How does a binder grip a surface made mostly of loops, with several prolines and no charged side chains? Such a site offers no salt bridges, so recognition has to come from nonpolar fit and well-placed hydrogen bonds. Here the site belongs to a DUF134 domain-containing protein from the TACK group, and the binder is a nanobody (VHH). All structures and binding outcomes below are computational estimates, and none has been measured.

Target sequence: MPRWRWRIQGRGRPPKDRLIRMALRGLVFAPLDNAGVPLQSPPIYLRPDEFEALRLVYLEGKTQEEAANMMRVSRGTLWRALDSGRKKVVQALVERRPLIVGS

Starting nanobody: QVQLQESGGGLVQAGGSLRLSCAASGSTSNIFLAGWYRQAPGKQRELVAAIASGGGTIYANSVKGRFTISRDNAANTVYLQMNSLKPEDTAVYYCNVNGIDESGMFRGYWGQGTQVTVSS

Predicted structure:
């Protein structure tokens, strides 16, 4: 079972009918061209657990152990989310690709 | 693929109002960003207003307080309410929508443009 599931349950899907009809609720960070038009490119998907790990450690200043406890995952699982998540963010910047967060 | 149908343009006197509509069909629910752009003769195309799937909006300074972008997810339609129109708002207005296509690409689609003419 995924150890990040508690965050999904706490922020879970909206009611099914509303979610299906309301489209996506996630964040998008899209690079623009000189005319302010979003670039067309393959997106990068940042998982909710990757986003949360990055937020706790780099924005909130938690240690990896504290963040792992808060997310109710092992330190190893937390580290893998950090490693994967930060690579995705940097890739989006370097390759000028949209970063799509959450679901 | 996404097909866009723009409507609502036309001729109006200064101080008047118009409501532009951009109905998207074909693709269903993956529109992340939508916006209106305009291009006057001899000028570069410029962003007028944009709306993100989360509801955030931005506006060009020249239209702030006069124009309102909105969307109706059930109708898959993006609107631009244009109030207090001025002759300098005269332009062709283009709808742009952006989302994930069937191949997994983040892709933008453009309407054909609708003429807005504001007489003094």
């Amino acid at each position: 079972m995924p150890r990040w599931r508690w965050r999904i349950q706490g922020r879970g899907r909206p009611p099914k009918d509303r979610l299906i009809r309301m489209a996506l609720r996630g964040l998008v960070f899209a690079p623009l061209d000189n005319a302010g038009v979003p670039l067309q490119s393959p997106p990068i998907y940042l998982r909710p657990d990757e986003f949360e790990a990055l937020r706790l450690v780099y924005l909130e200043g938690k240690t990896q152990e504290e963040a792992a406890n808060m997310m109710r995952v092992s330190r190893g699982t937390l580290w893998r989310a950090l490693d994967s998540g930060r690579k995705k963010v940097v890739q989006a910047l370097v390759e000028r690709r949209p970063l799509i967060v959450g679901s | 693929q996404v097909q866009l149908q723009e409507s609502g343009g036309g001729l109006v006197q200064a101080g008047g109002s118009l409501r532009l509509s951009c109905a998207a069909s074909g693709s269903t629910s993956n529109i992340f960003l939508a916006g209106w752009y305009r291009q006057a003769p001899g000028k570069q195309r410029e962003l007028v207003a944009a709306i993100a799937s989360g509801g955030g909006t931005i506006y060009a300074n020249s239209v702030k307080g006069r124009f309102t972008i909105s969307r109706d997810n059930a109708a898959n339609t993006v609107y631009l309410q244009m109030n207090s129109l001025k002759p300098e708002d005269t332009a062709v207005y283009y709808c742009n929508v952006n989302g994930i296509d069937e191949s997994g690409m983040f892709r933008g689609y453009w309407g054909q443009g609708t003429q807005v003419t504001v007489s003094s």

Residues are numbered sequentially along each chain, without an antibody numbering scheme. Every substitution is in the binder, and each variant is built on and compared with the working design, the best one so far.

## Tyrosine at 33

Does L33→Y send predicted binding up, down or leave it flat? Down. This CDR1 position packs against target P38 with either side chain, but the pose shifts. Binder F32 loses target I100, binder I100 loses target P43, and the hydrogen bond to target Q40 passes from binder R107 to the backbone of G108. The larger, hydroxyl-bearing ring seems to be accommodated at the expense of packing elsewhere.

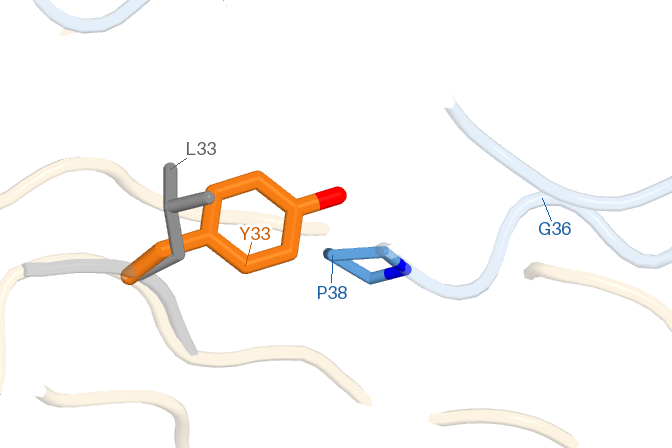
L33→Y beside target G36 and P38, with the old side chain gray, the new one orange and target residues blue. Here and below, any dashes link polar atoms that lie close in one sampled model; the discussion ignores those that don't recur across predictions.

## Leucine at 98

Would N98→L be a predicted gain or loss? A large loss. Binder N98, in CDR3, packs on target P38, and with leucine the complex cannot be placed reliably. Leucine might seem a natural partner for proline, so the asparagine's shape or polar amide probably matters in a way this contact does not reveal.

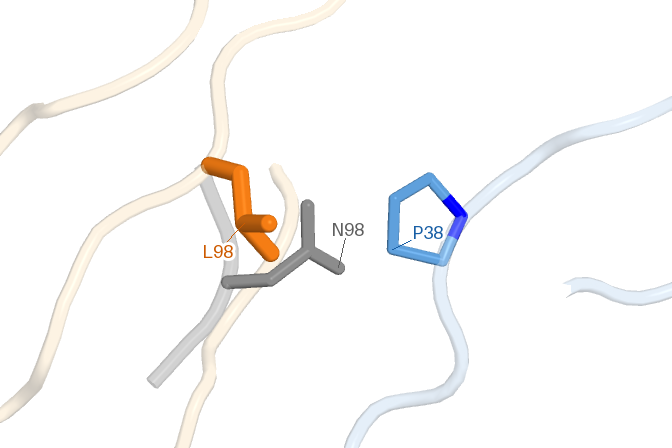
N98→L beside target P38.

## Positions 32, 100 and 108

If F32→R/I100→L/G108→D were made, would predicted binding suffer? Yes, severely. In the working design, binder F32 and I100 both pack on target I100, and reach target V28 and P43 respectively, while G108 grazes target Q40. The variant has no dependable pose. Putting arginine on a nonpolar patch is a plausible cost, but the three substitutions cannot be separated.

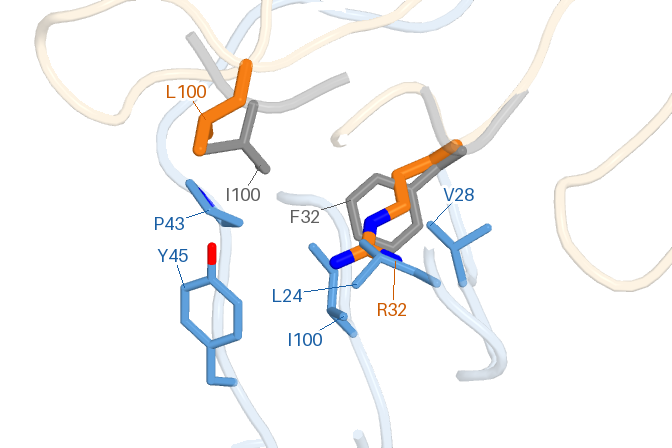
F32→R and I100→L among target L24, V28, P43, Y45 and I100.

## Threonine at 29

How is the S29→T variant expected to bind compared with the working design? About equally well. Neither residue makes lasting contact with the target from this CDR1 position, so the extra methyl group presumably has little to act on. The serine stays.

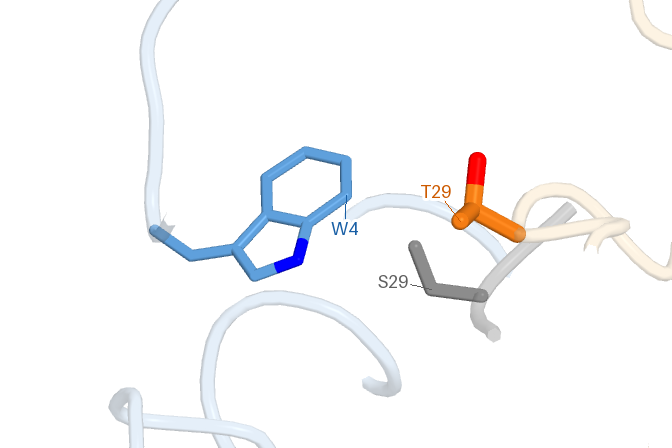
S29→T with target W4.

## Tyrosine at 106

Is F106→Y neutral for predicted binding? No, it is detrimental. Binder F106, in CDR3, packs on target A30 and P98 and makes a backbone-to-backbone hydrogen bond with target S41. With tyrosine, the binding mode becomes uncertain. Only a hydroxyl has been added, which suggests that these nonpolar surroundings lack the room or the polar partner for it.

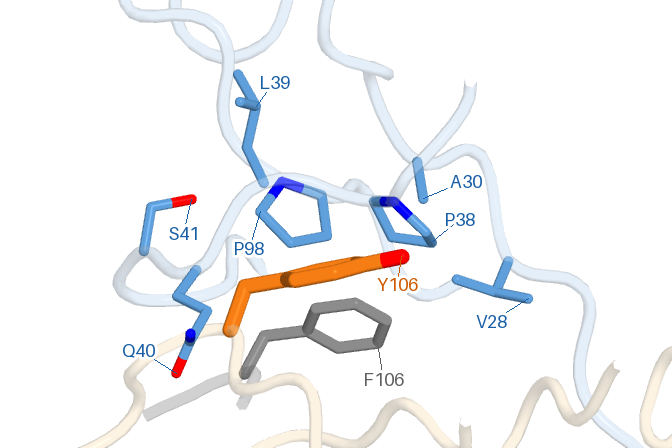
F106→Y near target A30, P38, S41 and P98.

## Positions 32, 107 and 108

Consider F32→R/R107→K/G108→E. Is it predicted to raise, lower or preserve binding? It lowers it sharply, and no convincing complex emerges. The substitutions remove the binder ring that lies on target V28 and I100, shorten the side chain that hydrogen-bonds to target Q40, and put an acid next door. Both variants with R32 fare badly, but both also acidify position 108, so the cause stays open.

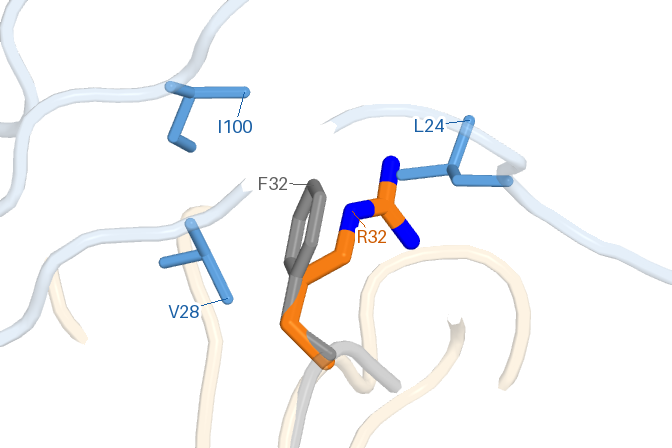
F32→R near target L24, V28 and I100.

## Positions 53, 105 and 106

With S53→L/M105→L/F106→V, does predicted binding go up, down or stay flat? Far down. Binder S53, in CDR2, only brushes target G26, while M105 lies along target S41 and P42 and F106 reaches target A30 and P98. The variant finds no clear placement. Valine is probably too short to replace the ring, though either leucine could also contribute.

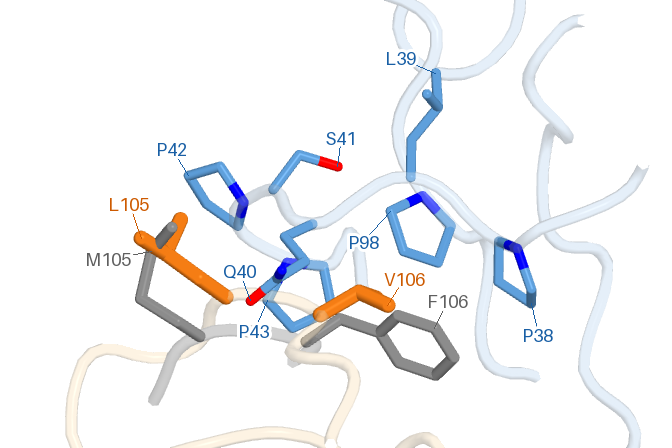
F106→V and M105→L along target P38 to P43, with P98.

## Leucine at 32

Would F32→L be a gain or a loss in predicted binding? A gain, and this variant becomes the working design. Binder L32 touches target V28 and I100 more lightly than phenylalanine does, while binder F106 picks up packing on target P38. A smaller nonpolar residue in CDR1 may let CDR3 settle better, so a substitution has to be judged across the whole interface.

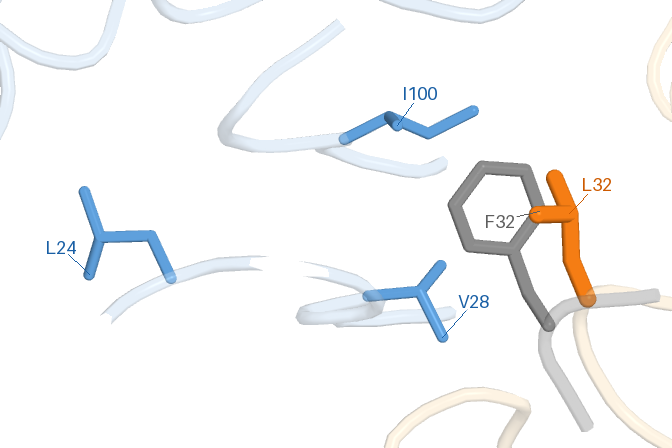
F32→L near target L24, V28 and I100.

## Positions 100, 104 and 105

If I100→V/G104→D/M105→F were made, would predicted binding suffer? No, it would improve, and all three are carried forward. Binder G104 merely grazes target P43, whereas D104 packs on target Y45 and hydrogen-bonds to it. Binder F105 keeps the methionine's contacts with target S41 and P42 and adds Q40. Binder V100 keeps target P43 but gives up target I100.

The pose shifts, costing binder F106 its contact with target P38 and binder R107 its hydrogen bond to target Q40. The new polar contact and broader ring apparently outweigh those losses, although this variant cannot divide the credit.

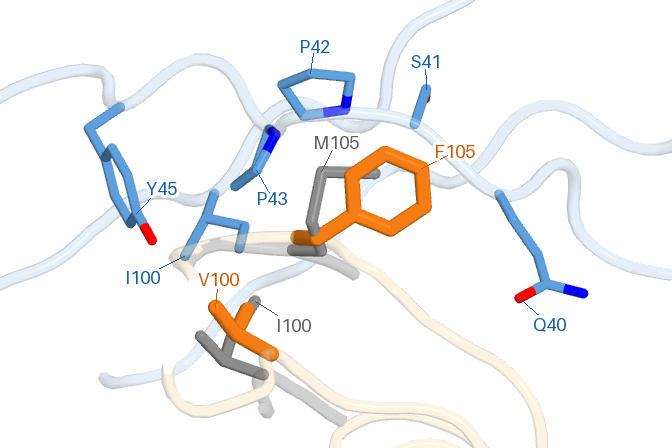
M105→F and I100→V near target Q40 to P43, Y45 and I100.

## Positions 33, 52 and 107

How should L33→I/A52→L/R107→Y bind compared with the working design? Much more weakly, by prediction, and without a trustworthy pose. Beforehand, binder L33 packs on target P38, A52 has no regular target contact, and R107 only skims target Q40. Added bulk at 52 or the loss of arginine could disturb the binder's loops, but these contacts do not identify the cause.

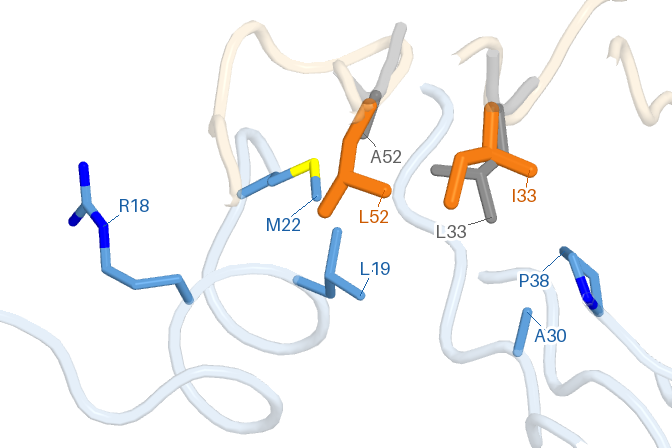
L33→I and A52→L near target L19, M22, A30 and P38.

## Phenylalanine at 100

Is V100→F a neutral change in predicted binding? No, it is strongly detrimental. Binder V100 rests against target P43, and with phenylalanine the modelling no longer settles on a complex. Isoleucine and valine both sit on that proline, so the space probably suits a compact branched side chain better than a large, rigid ring.

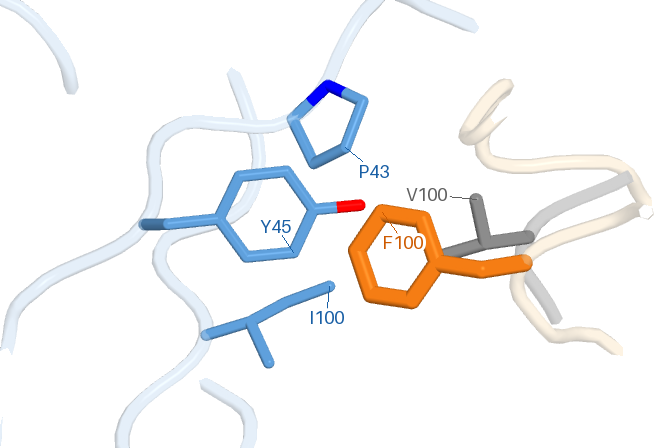
V100→F near target P43, Y45 and I100.

## Phenylalanine at 33

Consider L33→F. Does it raise, lower or preserve predicted binding? It roughly preserves it, and leucine stays. Binder F33 keeps target P38 and adds target L32, and in a shifted pose binder F106 regains P38. The contacts do not explain why these additions bring no benefit. The contrast with tyrosine hints that its hydroxyl is unwelcome, though that variant has a different background.

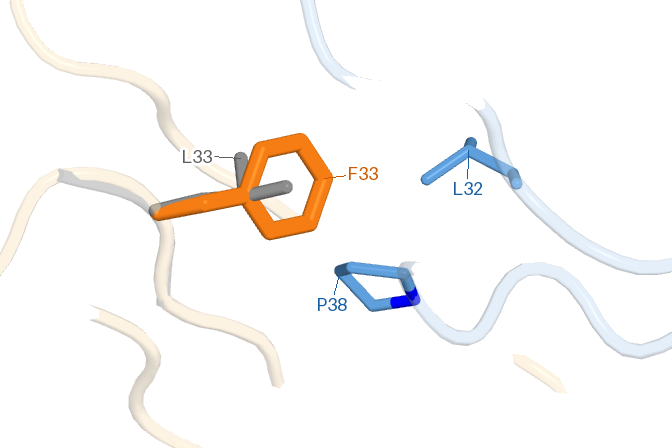
L33→F beside target L32 and P38.

## Isoleucine at 107

For R107→I, is predicted binding up, down or flat? Down, by a wide margin. Binder I107 packs on target Q40, which the arginine now hardly reaches. However, the neighboring G108 loses the backbone hydrogen bond it makes to Q40 in the working design. Isoleucine, branched close to the backbone, may reshape this stretch of CDR3, trading a directional bond for less useful packing.

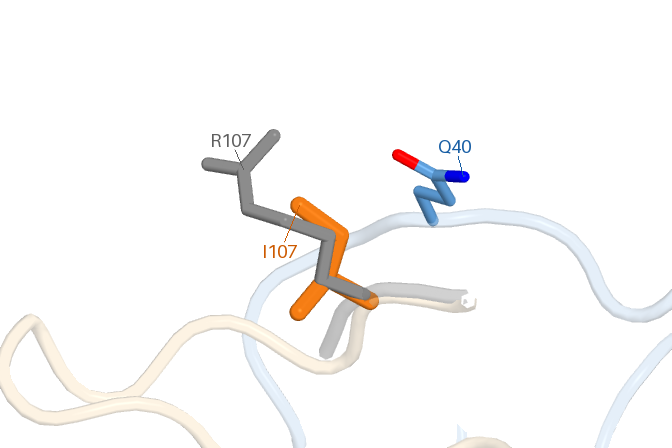
R107→I beside target Q40.

## Positions 53, 104 and 106

Would S53→D/D104→E/F106→Y be a gain or a loss for predicted binding? A heavy loss, with the pose left unresolved. In the working design, binder S53 hydrogen-bonds to the backbone of target G26, D104 bonds to target Y45, and F106 lies on target A30 and P98. Aspartate cannot donate a hydrogen bond as serine can, and glutamate may overreach Y45. Tyrosine at 106 is unfavorable alone in the starting design, so the other two cannot be judged individually.

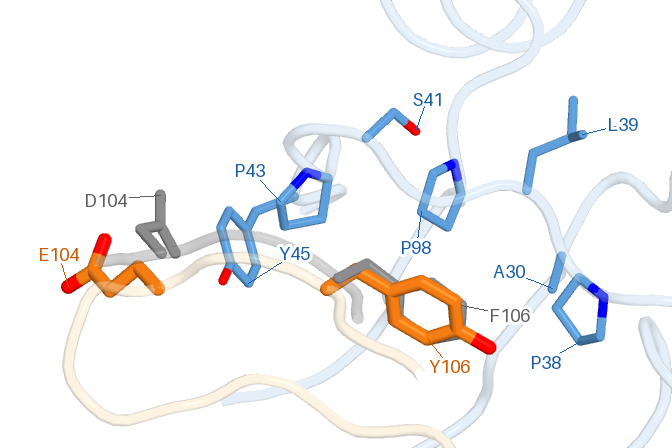
F106→Y and D104→E near target A30, S41, Y45 and P98.

## Positions 104, 106 and 108

If D104→L/F106→Y/G108→L were made, would predicted binding suffer? Yes, greatly, and no credible arrangement is found. Leucine cannot replace binder D104's hydrogen bond to target Y45, and the hydroxyl returns at the position facing target A30 and P98. A side chain at 108 may also restrict the backbone that bonds to target Q40. Any of these could contribute.

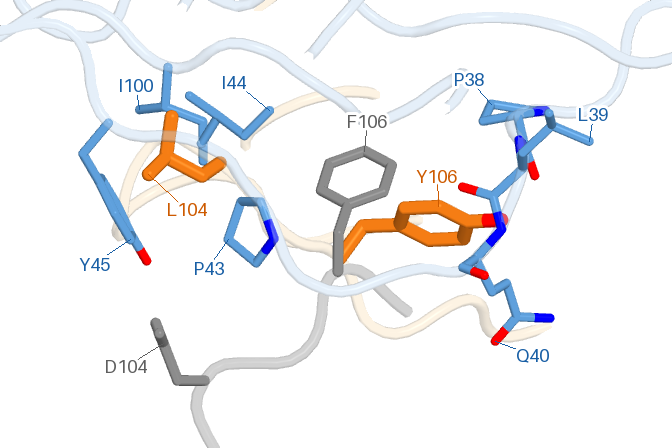
F106→Y and D104→L near target P38, Q40, P43 and Y45.

## Positions 33, 54 and 108

How does the predicted binding of L33→M/G54→T/G108→L compare with the working design's? It is far weaker, and the binder's position is in doubt. Binder L33 had packed on target P38, G54 had no steady partner, and G108 had bonded to target Q40. Glycine allows backbone shapes that other residues resist, so replacing two may strain the loops. Every variant that replaces G108 does poorly, but none changes it alone.

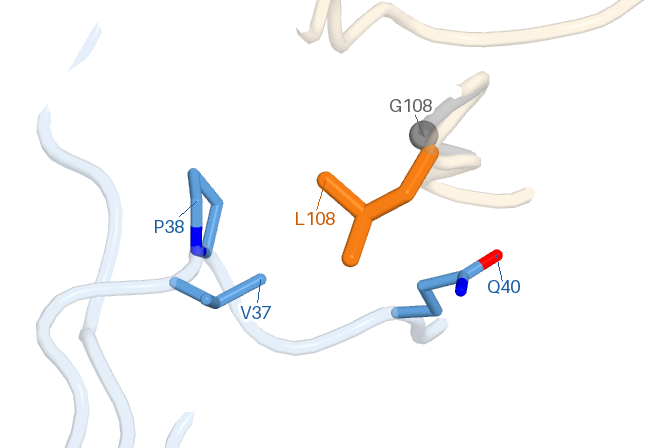
G108→L near target V37, P38 and Q40.

## Positions 52, 58 and 105

Is A52→S/I58→L/F105→M neutral as far as predicted binding goes? No, it is unfavorable. The two CDR2 positions make no sustained target contact before or after. Binder M105 retains target S41 and P42 but loses Q40, and as the pose shifts, binder G108 loses its hydrogen bond to Q40 too. This points to the ring at 105 as useful, although indirect effects from CDR2 remain possible.

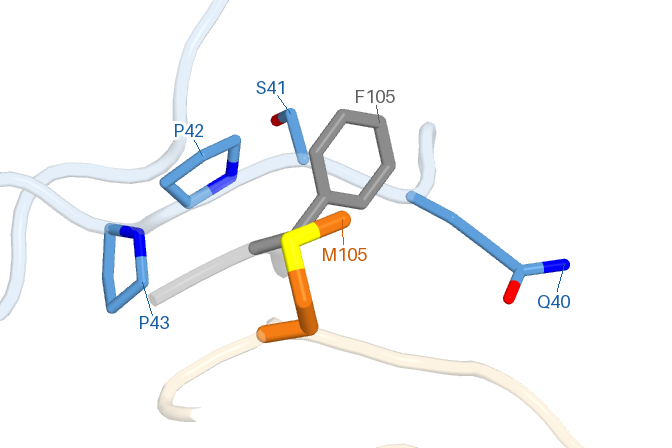
F105→M along target Q40, S41, P42 and P43.

## Isoleucine at 33

Consider L33→I by itself. Does it raise, lower or preserve predicted binding? It raises it, and joins the working design. Binder I33 keeps target P38 and adds V28, while a shift in pose brings binder F106 back onto P38. Phenylalanine restores that contact too without a gain, so isoleucine's fit toward V28 is the likelier advantage. The poor result for L33→I/A52→L/R107→Y therefore seems to depend on its other substitutions.

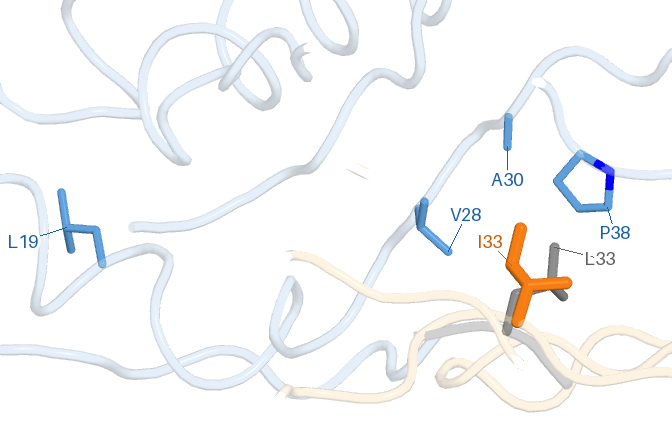
L33→I among target L19, V28, A30 and P38.

## Glycine at 104

Does D104→G move predicted binding up, down or not at all? Down, so the aspartate is kept. The hydrogen bond and packing between binder D104 and target Y45 disappear, the pose shifts, and glycine is left just skirting target P43. This single reversal shows that D104 contributes in its own right, most likely by anchoring CDR3 to the tyrosine.

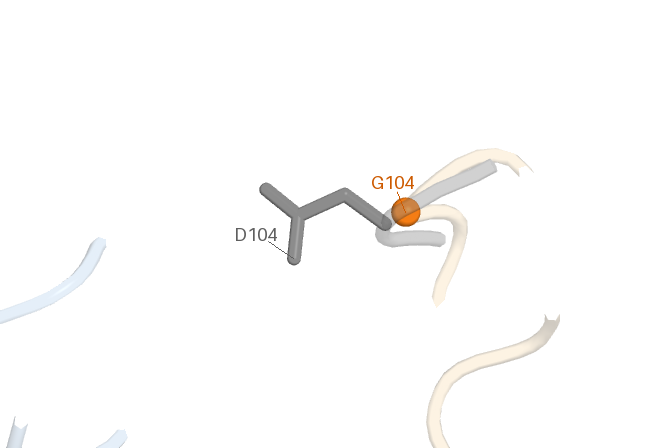
D104→G, with no target residue close enough to be drawn.

## What the target wants

The best design overall carries F32→L/L33→I/I100→V/G104→D/M105→F. It is predicted to bind far better than the starting nanobody, and its interface is modelled with confidence.

Final nanobody: QVQLQESGGGLVQAGGSLRLSCAASGSTSNILIAGWYRQAPGKQRELVAAIASGGGTIYANSVKGRFTISRDNAANTVYLQMNSLKPEDTAVYYCNVNGVDESDFFRGYWGQGTQVTVSS

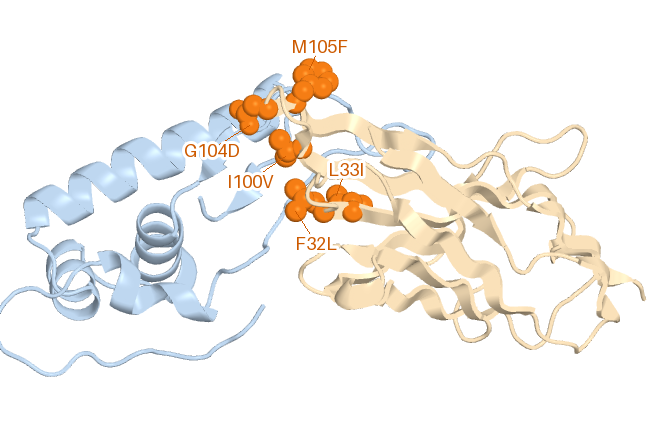
The final complex, with the target pale blue, the binder pale orange and side chains that differ from the start as orange spheres.

The predictions favor medium-sized aliphatic residues in CDR1: L32 on target V28 and I100, and I33 on target V28 and P38. In CDR3, they favor keeping N98 against target P38 and a compact residue such as V100 against target P43. Phenylalanine suits binder position 105, along target Q40 to P42, and position 106, against target A30, P38 and P98. Framework residues Y37 and W110, which are never varied, pack on target V37.

Hydrogen bonds appear to hold this packing in register. Binder D104 pairs with target Y45, and the backbones of binder F106 and G108 bond to target S41 and Q40. Binder S53 and Y37 reach the target backbone at G26 and G36. Of the residues making these bonds, D104 has the most direct support.

In the binder, the predictions argue against tyrosine at 33 or 106, leucine at 98, phenylalanine at 100, glycine at 104 and isoleucine at 107. Arginine at 32 and replacements for G108 are also suspect, though they are seen only in combinations. Extra bulk or an extra contact is no guarantee of a predicted gain here, and the favored side chains fit closely while leaving the CDR3 backbone bonded to the target loop.